The target was a DUF3828 domain-containing protein from Rhodobacterales. Its site was a set of strands bearing aromatic and charged side chains, bordered by loops.

Target sequence: MRIMAAYLGALLLATPATAQELMGEYFTSLRTEDMRNSSGQPLNDFCAIVQQDRANYHKFGLRHDTDQGDPFFTTPEMRARITGSCRIMPGSEYVVERVLSGKPNYIWVRVFGINGLPTELLISEGAG

The starting design was a three-helix minibinder of 63 residues: SKAAELFALFHRMANRKEREHGPEAYKNPEFKKAFKKHTKALRNASPEDRREVREAFRRLASQ

Folding the sequences together gives this model.
């Protein structure tokens, strides 16, 4: 940040803003507890379910045998970055349909970001 | 199992390419081919073999 201050006036916006870095990854189950909000209403957005999973893991301690933690989504502010940031890897789209229909699925989440802040979650099949 | 072995190989390659090229690494032809092979093995895997894959990756990612 500090070393870039001298260059902030340059119009470098012509370059692709895809200089996201792989921050890390985690594997987790999306299961019944993740498919409802705190009022018990079904969630109908896949990325909302992904966010609920992290809240269940970190805030409520609802964890399954093969679920993993992460260092990225331990707070509500960081979990809010999940909304709108999920991308399903081409070839894993069926996982979204399974989960939205209420079926559990294990997923592999790769977290990309800029300057330590998550900007995108790339999500794929995690073997059921 | 074959599914677990193929996922382990794919995971290492995917991590390397994703670190190198970012979230669009999956567009690379070699990445696409490896992913297809991995997912085919998962579709053909028994429930027990899929559980083995999950257990293997739980251990890898904790390192």
């Amino acid at each position: 940040m500090r070393i870039m201050a001298a260059y902030l006036g340059a119009l470098l916006l012509a370059t692709p803003a895809t200089a996201q870095e792989l921050m890390g990854e985690y594997f987790t189950s999306l299961r019944t507890e993740d498919m409802r909000n705190s009022s018990g209403q079904p969630l109908n957005d896949f990325c909302a379910i992904v966010q609920q999973d992290r809240a269940n893991y970190h805030k409520f301690g609802l964890r399954h045998d093969t679920d993993q933690g992460d260092p990225f989504f331990t707070t509500p502010e960081m979990r809010a970055r999940i909304t709108g940031s999920c991308r399903i890897m081409p070839g894993s789209e069926y996982v979204v349909e399974r989960v939205l229909s209420g079926k559990p699925n294990y997923i592999w989440v790769r977290v990309f970001g800029i300057n330590g802040l998550p900007t995108e979650l790339l999500i794929s099949e995690g073997a059921g | 199992s074959k599914a677990a072995e193929l996922f382990a190989l794919f995971h290492r390659m995917a991590n390397r390419k994703e670190r190198e090229h970012g979230p669009e690494a999956y567009k690379n032809p070699e990445f696409k081919k490896a992913f297809k092979k991995h997912t085919k093995a998962l579709r053909n895997a028994s429930p027990e073999d899929r559980r083995e894959v999950r257990e293997a990756f739980r251990r890898l990612a904790s390192q």

All structures here were computed models of the complex, and all binding outcomes were predictions drawn from them, not measurements. Each variant was built on and compared with the best design so far, called the reference. Swaps always refer to binder residues.

## F31V

Once F31V was made, the binder was predicted to grip the target about as tightly as the starting design. In helix 2, F31 had rested against target M89, which the shorter valine hardly reached. Binder F10 picked up a contact with M89, perhaps compensating. The swap was not kept.

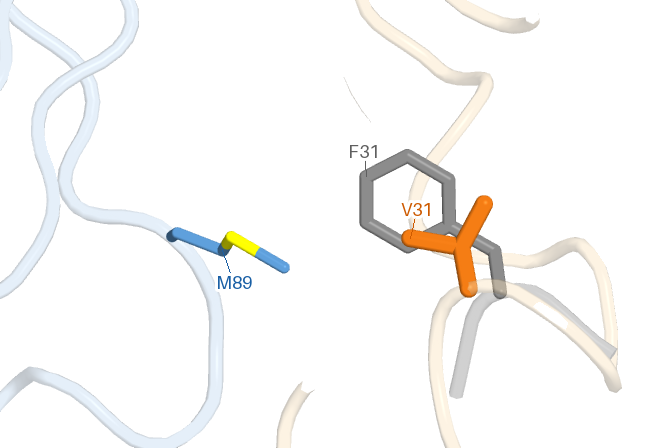
F31V beside target M89, with the old side chain gray, the new one orange and target residues blue. Throughout, dashed lines are the polar contacts of just the one model drawn; the text goes by what most predictions agree on, which may be fewer bonds.

## H11L/N15I/R43K

The binder was altered by H11L/N15I/R43K. Its predicted grip was greatly loosened, and the variant, which could not be placed reliably, was dropped. In helix 1, H11 and N15 had both hydrogen-bonded to target E25, and H11 also lay against target W108. Binder R43 had no steady contact. Leucine and isoleucine side chains cannot form those bonds, a plausible cause, though no swap was tested alone.

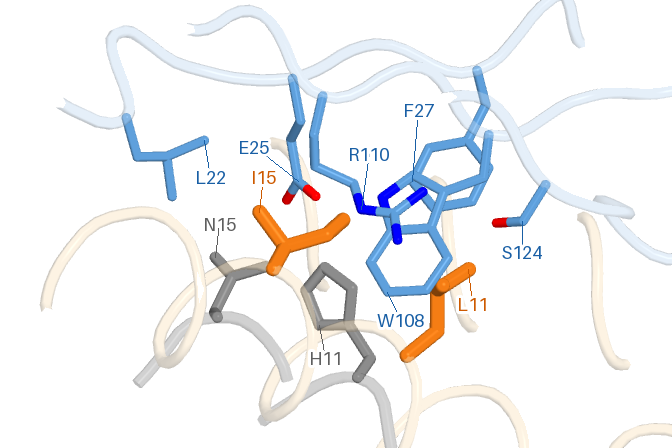
H11L and N15I laid onto the earlier pose, near target E25, F27 and W108.

## F31Y

With F31Y, predicted binding came out stronger than for the reference, and the swap was kept. Tyrosine lay against target M89 just as phenylalanine had. It added a hydroxyl to the ring, but the contacts at this stage did not explain the gain.

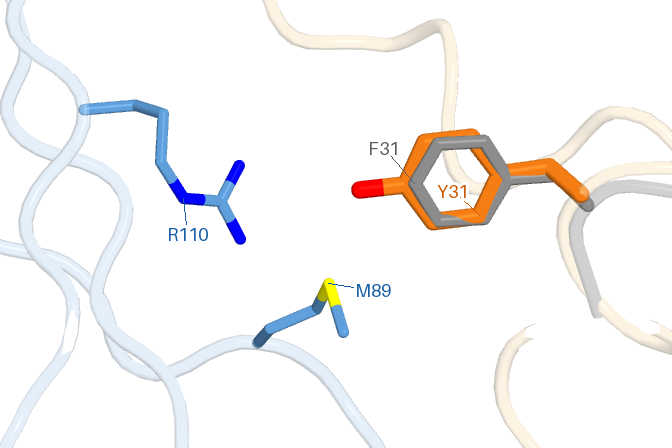
F31Y with target M89 and R110.

## F35L/L42V/R50E/R58M

For F35L/L42V/R50E/R58M, the computed result was a loss of binding, so the reference stayed. Binder L35 held on to target M89 but lost G91, and V42 met target G128 instead of E125 and A127. Binder E50 still grazed target A127, and M58 still met target T66. The unchanged binder R54 lost its packing and hydrogen bond with target A127, an indirect effect that may have contributed.

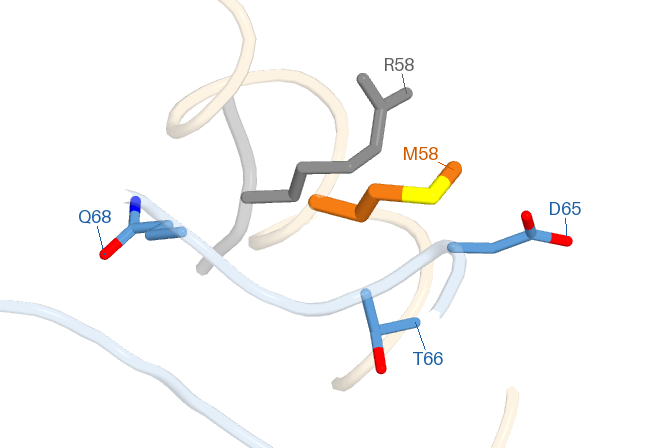
R58M with target D65, T66 and Q68.

## E18D/R19Y/R54L/R58L

In the model, E18D/R19Y/R54L/R58L rendered the binder far less sticky toward the target, with no dependable placement, and the set was discarded. In helix 1, E18 had formed a salt bridge with target R110, and R19 had touched target L22. In helix 3, R54 had bonded to the backbone of target A127, and R58 had met target T66. Disturbing both helices together may have removed too much support.

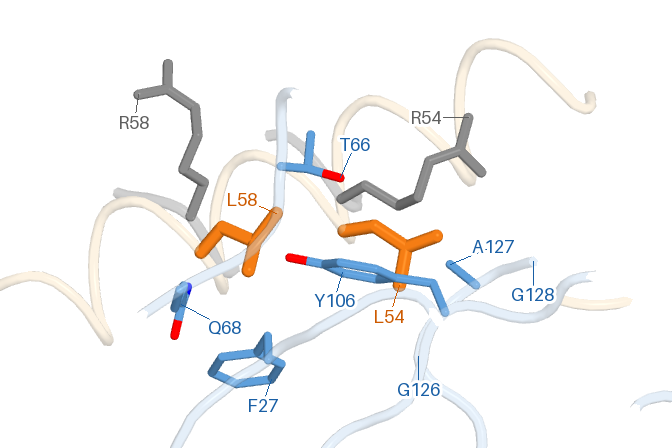
R54L and R58L laid onto the earlier pose, near target T66, Y106 and A127.

## G22M

Once G22M was made, the binder was expected to grip far more loosely, and its position on the target became uncertain. G22, in the loop after helix 1, had only brushed target Q20 and F112. Glycine takes little room and allows turns that other residues strain to make, either of which may have mattered here. It was retained.

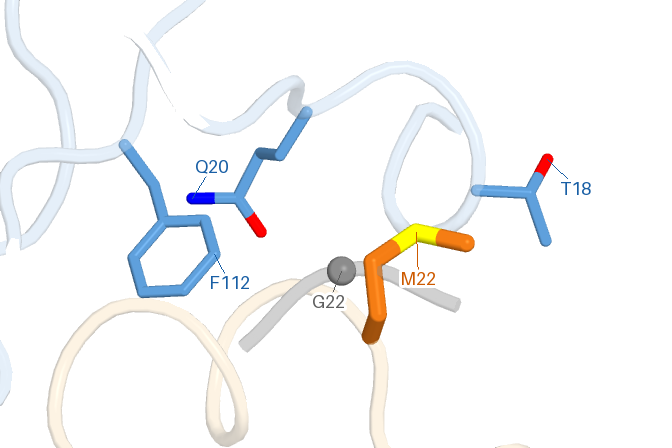
G22M laid onto the earlier pose, near target T18, Q20 and F112.

## R54D

The binder was altered by R54D, and its predicted grip was loosened. The long arginine had lain against target Y106 and A127 and hydrogen-bonded to the A127 backbone. Aspartate, short and unable to donate such a bond, only skimmed that patch. New packing elsewhere apparently did not make up for this, and R54 stayed.

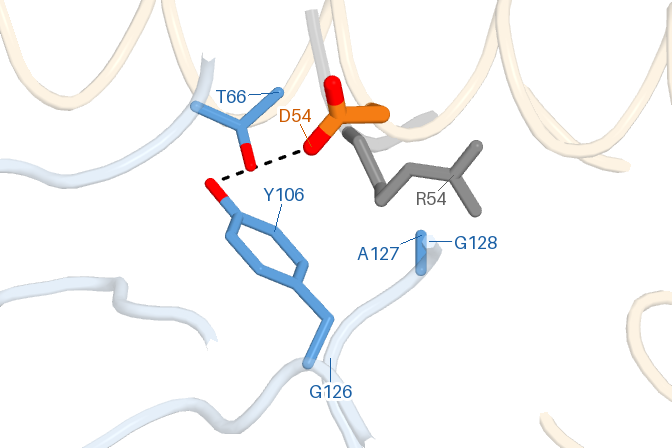
R54D with target T66, Y106, A127 and G128.

## P23N

With P23N, computed binding came out about equal to the reference. The loop proline had nestled against target Q20, F112 and E120. Asparagine kept the packing with Q20 and F112 and added hydrogen bonds to Q20 and E120, but binder E24 lost its salt bridge to target R87. Gains and losses seemed to cancel, and the swap was not adopted.

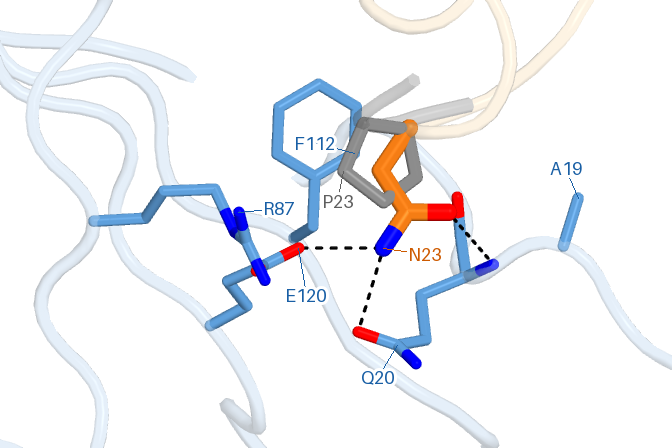
P23N with target Q20, R87, F112 and E120.

## F57S

For F57S, the predicted result was a gain in binding, and this variant became the reference. In helix 3, F57 had contacted target F27, Y106 and G126, of which serine kept only F27. A backbone hydrogen bond to target Q68 passed from binder position 57 to R58, while binder A14 and A61 reached target W108 and E25, respectively. Removing the bulky ring may have let the helices settle better.

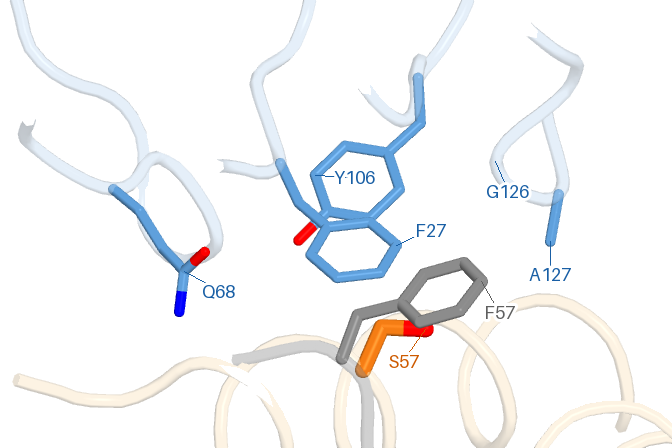
F57S with target F27, Q68, Y106 and G126.

## N15I/F35D/S62T

As modelled, N15I/F35D/S62T rendered the binder stickier, and all three swaps were carried forward. Binder I15 pressed against target L22, E25 and W108, which asparagine had by then only grazed, and the backbone of binder T62 bonded to target E25. F35D gave up packing with target M89 and G91. Better nonpolar contact at position 15 was a plausible benefit, though not isolated. N15I had also been in the unfavorable H11L/N15I/R43K, so suspicion there shifted toward H11L.

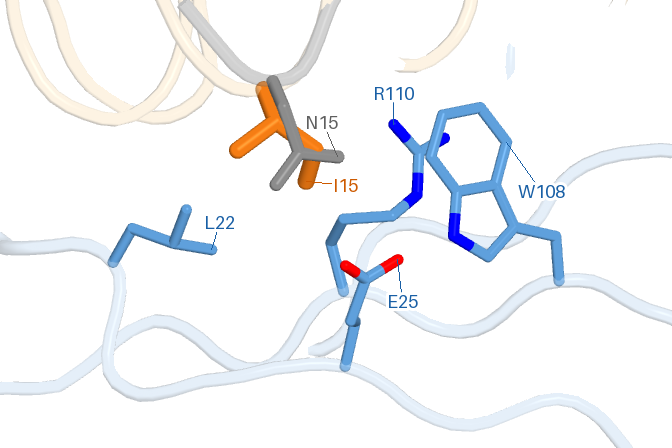
N15I with target L22, E25, W108 and R110.

## R58K

Once R58K was made, the binder was predicted to hold about as tightly as the reference, which stayed. Lysine traded packing against target Q68 for a hydrogen bond to the backbone of target D65. It preserved the positive charge and the bond from its own backbone to Q68, which may explain the tie.

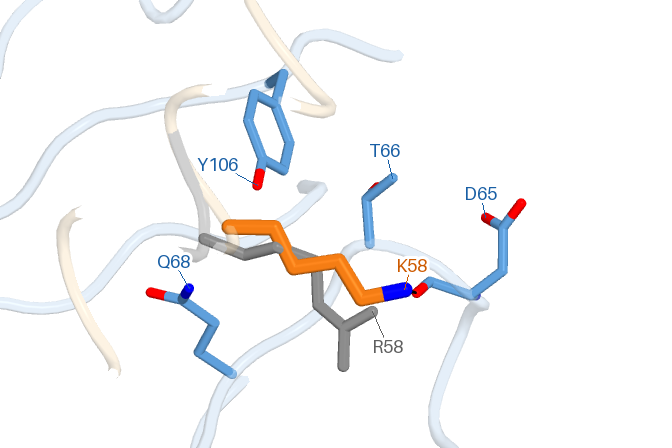
R58K with target D65, T66 and Q68.

## T39Q/R51K/S57Y

The binder was altered by T39Q/R51K/S57Y. Its computed grip was loosened, and the set was dropped. Binder Q39 lightly met target P90, G91 and S92, while R51K lost a faint contact with target D65. Binder Y57 put a large ring back against target F27 and G126, and binder R58 lost its packing with target Q68.

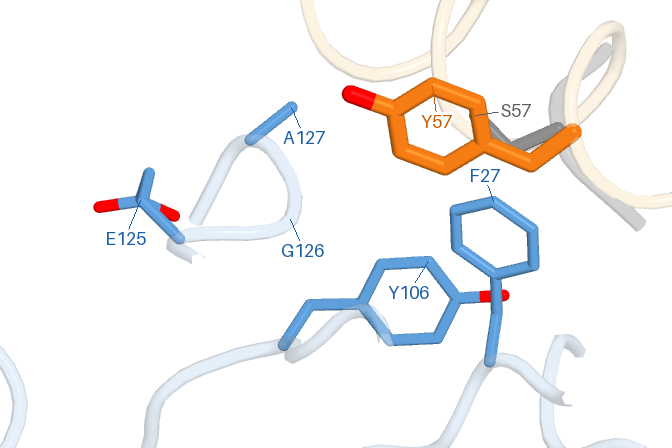
S57Y with target F27, Y106, E125 and G126.

## S57Y

With S57Y alone, predicted binding came out weaker, so this swap could have accounted for the preceding loss. Tyrosine reached target F27, Y106 and G126 and bonded through its backbone to target Q68. However, binder R58 left Q68 for a salt bridge with target D65, and binder A61 left target E25. This partly reversed the changes seen with F57S, suggesting that an aromatic ring here made its contacts at its neighbors' expense. Serine stayed.

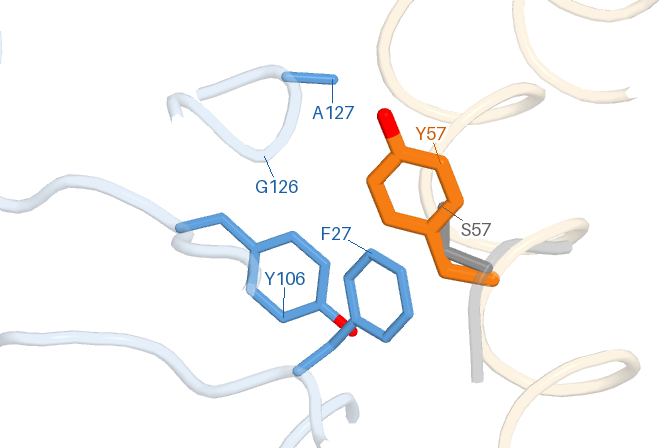
S57Y with target F27, Y106, G126 and A127.

## E18S/T39Q/R50K/A61P

For E18S/T39Q/R50K/A61P, the computed result was a gain in binding, and the set was kept. Binder S18 replaced the salt bridge to target R110 with a hydrogen bond and stayed against target F112, while binder I15 gained contact with R110. In helix 2, Q39 bonded to the backbone of target P90 and lay against G91. Binder K50 and P61 touched the target only lightly. A closer fit of helix 1 and the longer reach of glutamine may both have helped, but their shares could not be separated.

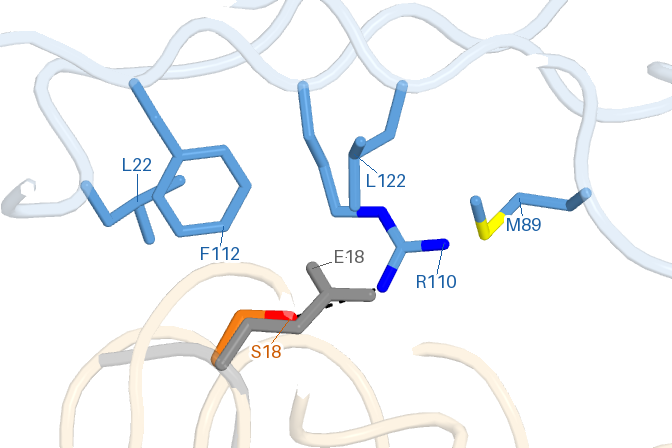
E18S with target L22, R110 and F112.

## T62I

In the model, T62I left the binder no more or less sticky, and it was not adopted. Near the binder's C terminus, isoleucine kept threonine's contact with target Q68 and added G69. Extra nonpolar surface against this largely polar loop seemed to offer little.

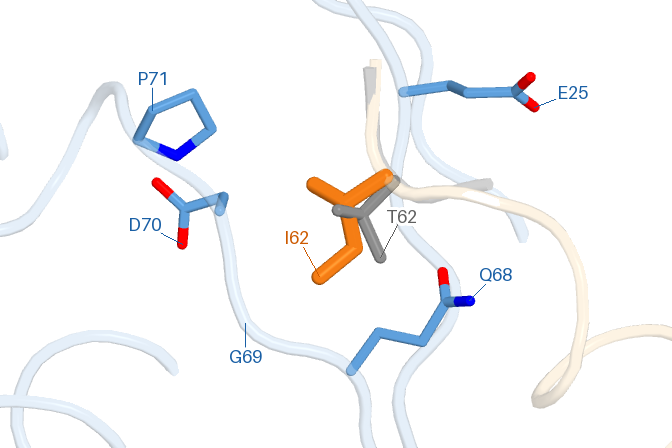
T62I with target E25, Q68 and G69.

## R54S

Once R54S was made, the binder was predicted to grip far more loosely, so arginine stayed. Serine scarcely reached target Y106 and A127 and lost the bond to the A127 backbone. Binder Q39 also let go of target P90 and G91. As with aspartate, a short side chain apparently could not span the gap.

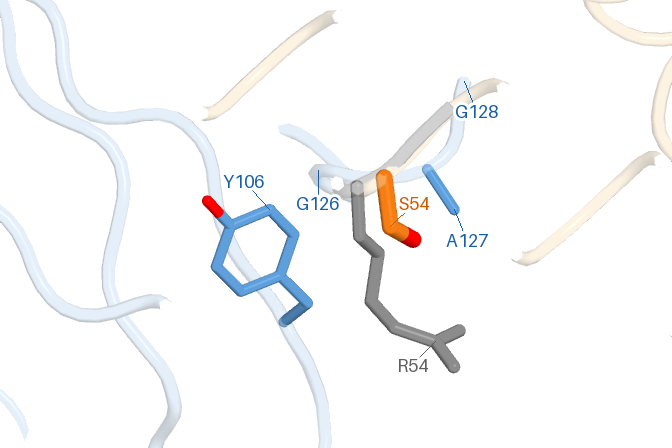
R54S with target Y106, G126, A127 and G128.

## R58Y

The binder was altered by R58Y, and its predicted grip remained about as it was. Tyrosine lost the hydrogen bond to the backbone of target D65 but spread across target T66, D67 and Q68. As with lysine, the binder's backbone bond to Q68 survived, suggesting latitude in this side chain. The reference was unchanged.

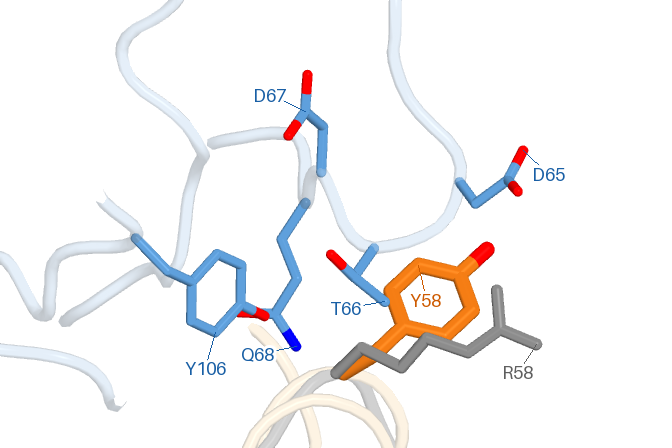
R58Y with target D65, T66, D67 and Q68.

## P23W

With P23W, predicted binding came out far weaker, and proline stayed. Tryptophan left target Q20 and lay against R87, F112, E120 and L122. Target R87 lost both its salt bridge to binder E24 and its hydrogen bond to binder Y26, and binder Q39 lost its bond to target P90. P23N had lost the salt bridge at no net cost, so the wider disruption by the bulky ring was the likelier cause.

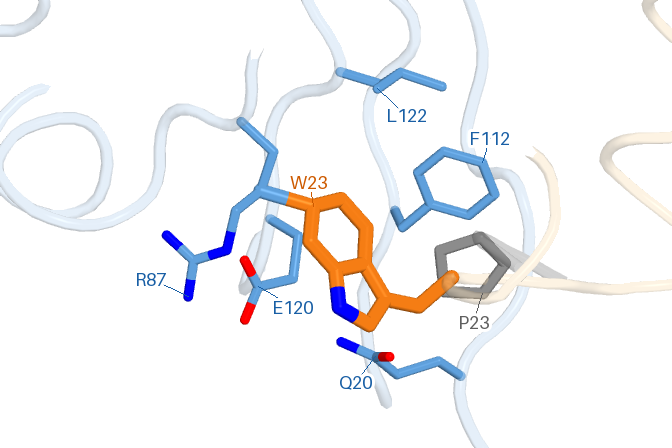
P23W with target Q20, R87, F112, E120 and L122.

## The final design and what the target favored

The best design carried F31Y, F57S, N15I/F35D/S62T and E18S/T39Q/R50K/A61P. It was predicted to bind far better than the start, with a confidently modelled interface.

Final sequence: SKAAELFALFHRMAIRKSREHGPEAYKNPEYKKADKKHQKALRNASPEDKREVREASRRLPTQ

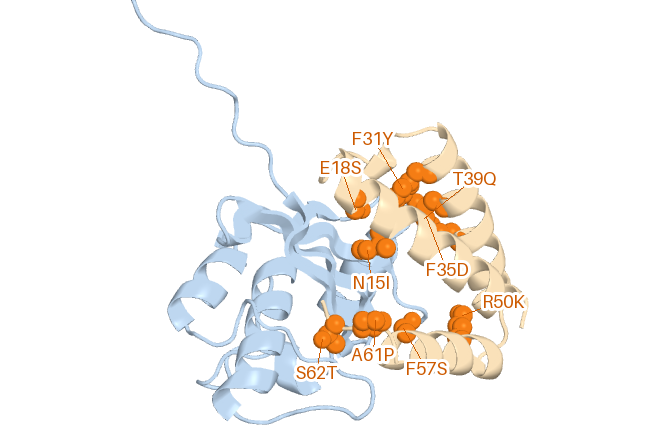
The final complex, with the target pale blue, the binder pale orange and side chains that differ from the start as orange spheres.

The predictions favored a binder whose helix 1 covered target L22, F27 and W108 with nonpolar side chains (F7, F10, A14 and I15), while binder H11 and S18 hydrogen-bonded to target E25 and R110. In helix 2 they favored tyrosine at position 31, which also bonded to R110 in the final model, and Q39 reached the backbone of target P90. Support for I15, S18 and Q39 came only from grouped swaps.

In the loop between those helices, the models favored glycine at 22 and a modest proline or asparagine at 23, with binder Y26 bonded to target R87. Helix 3 did best with a long arginine at 54, reaching target Y106 and A127, and a small serine at 57. Binder position 58 accepted lysine or tyrosine, and 62 accepted isoleucine. The predictions argued against shortening R54, putting an aromatic ring at 57, or crowding the loop with methionine at 22 or tryptophan at 23, even where the larger side chain touched more of the target.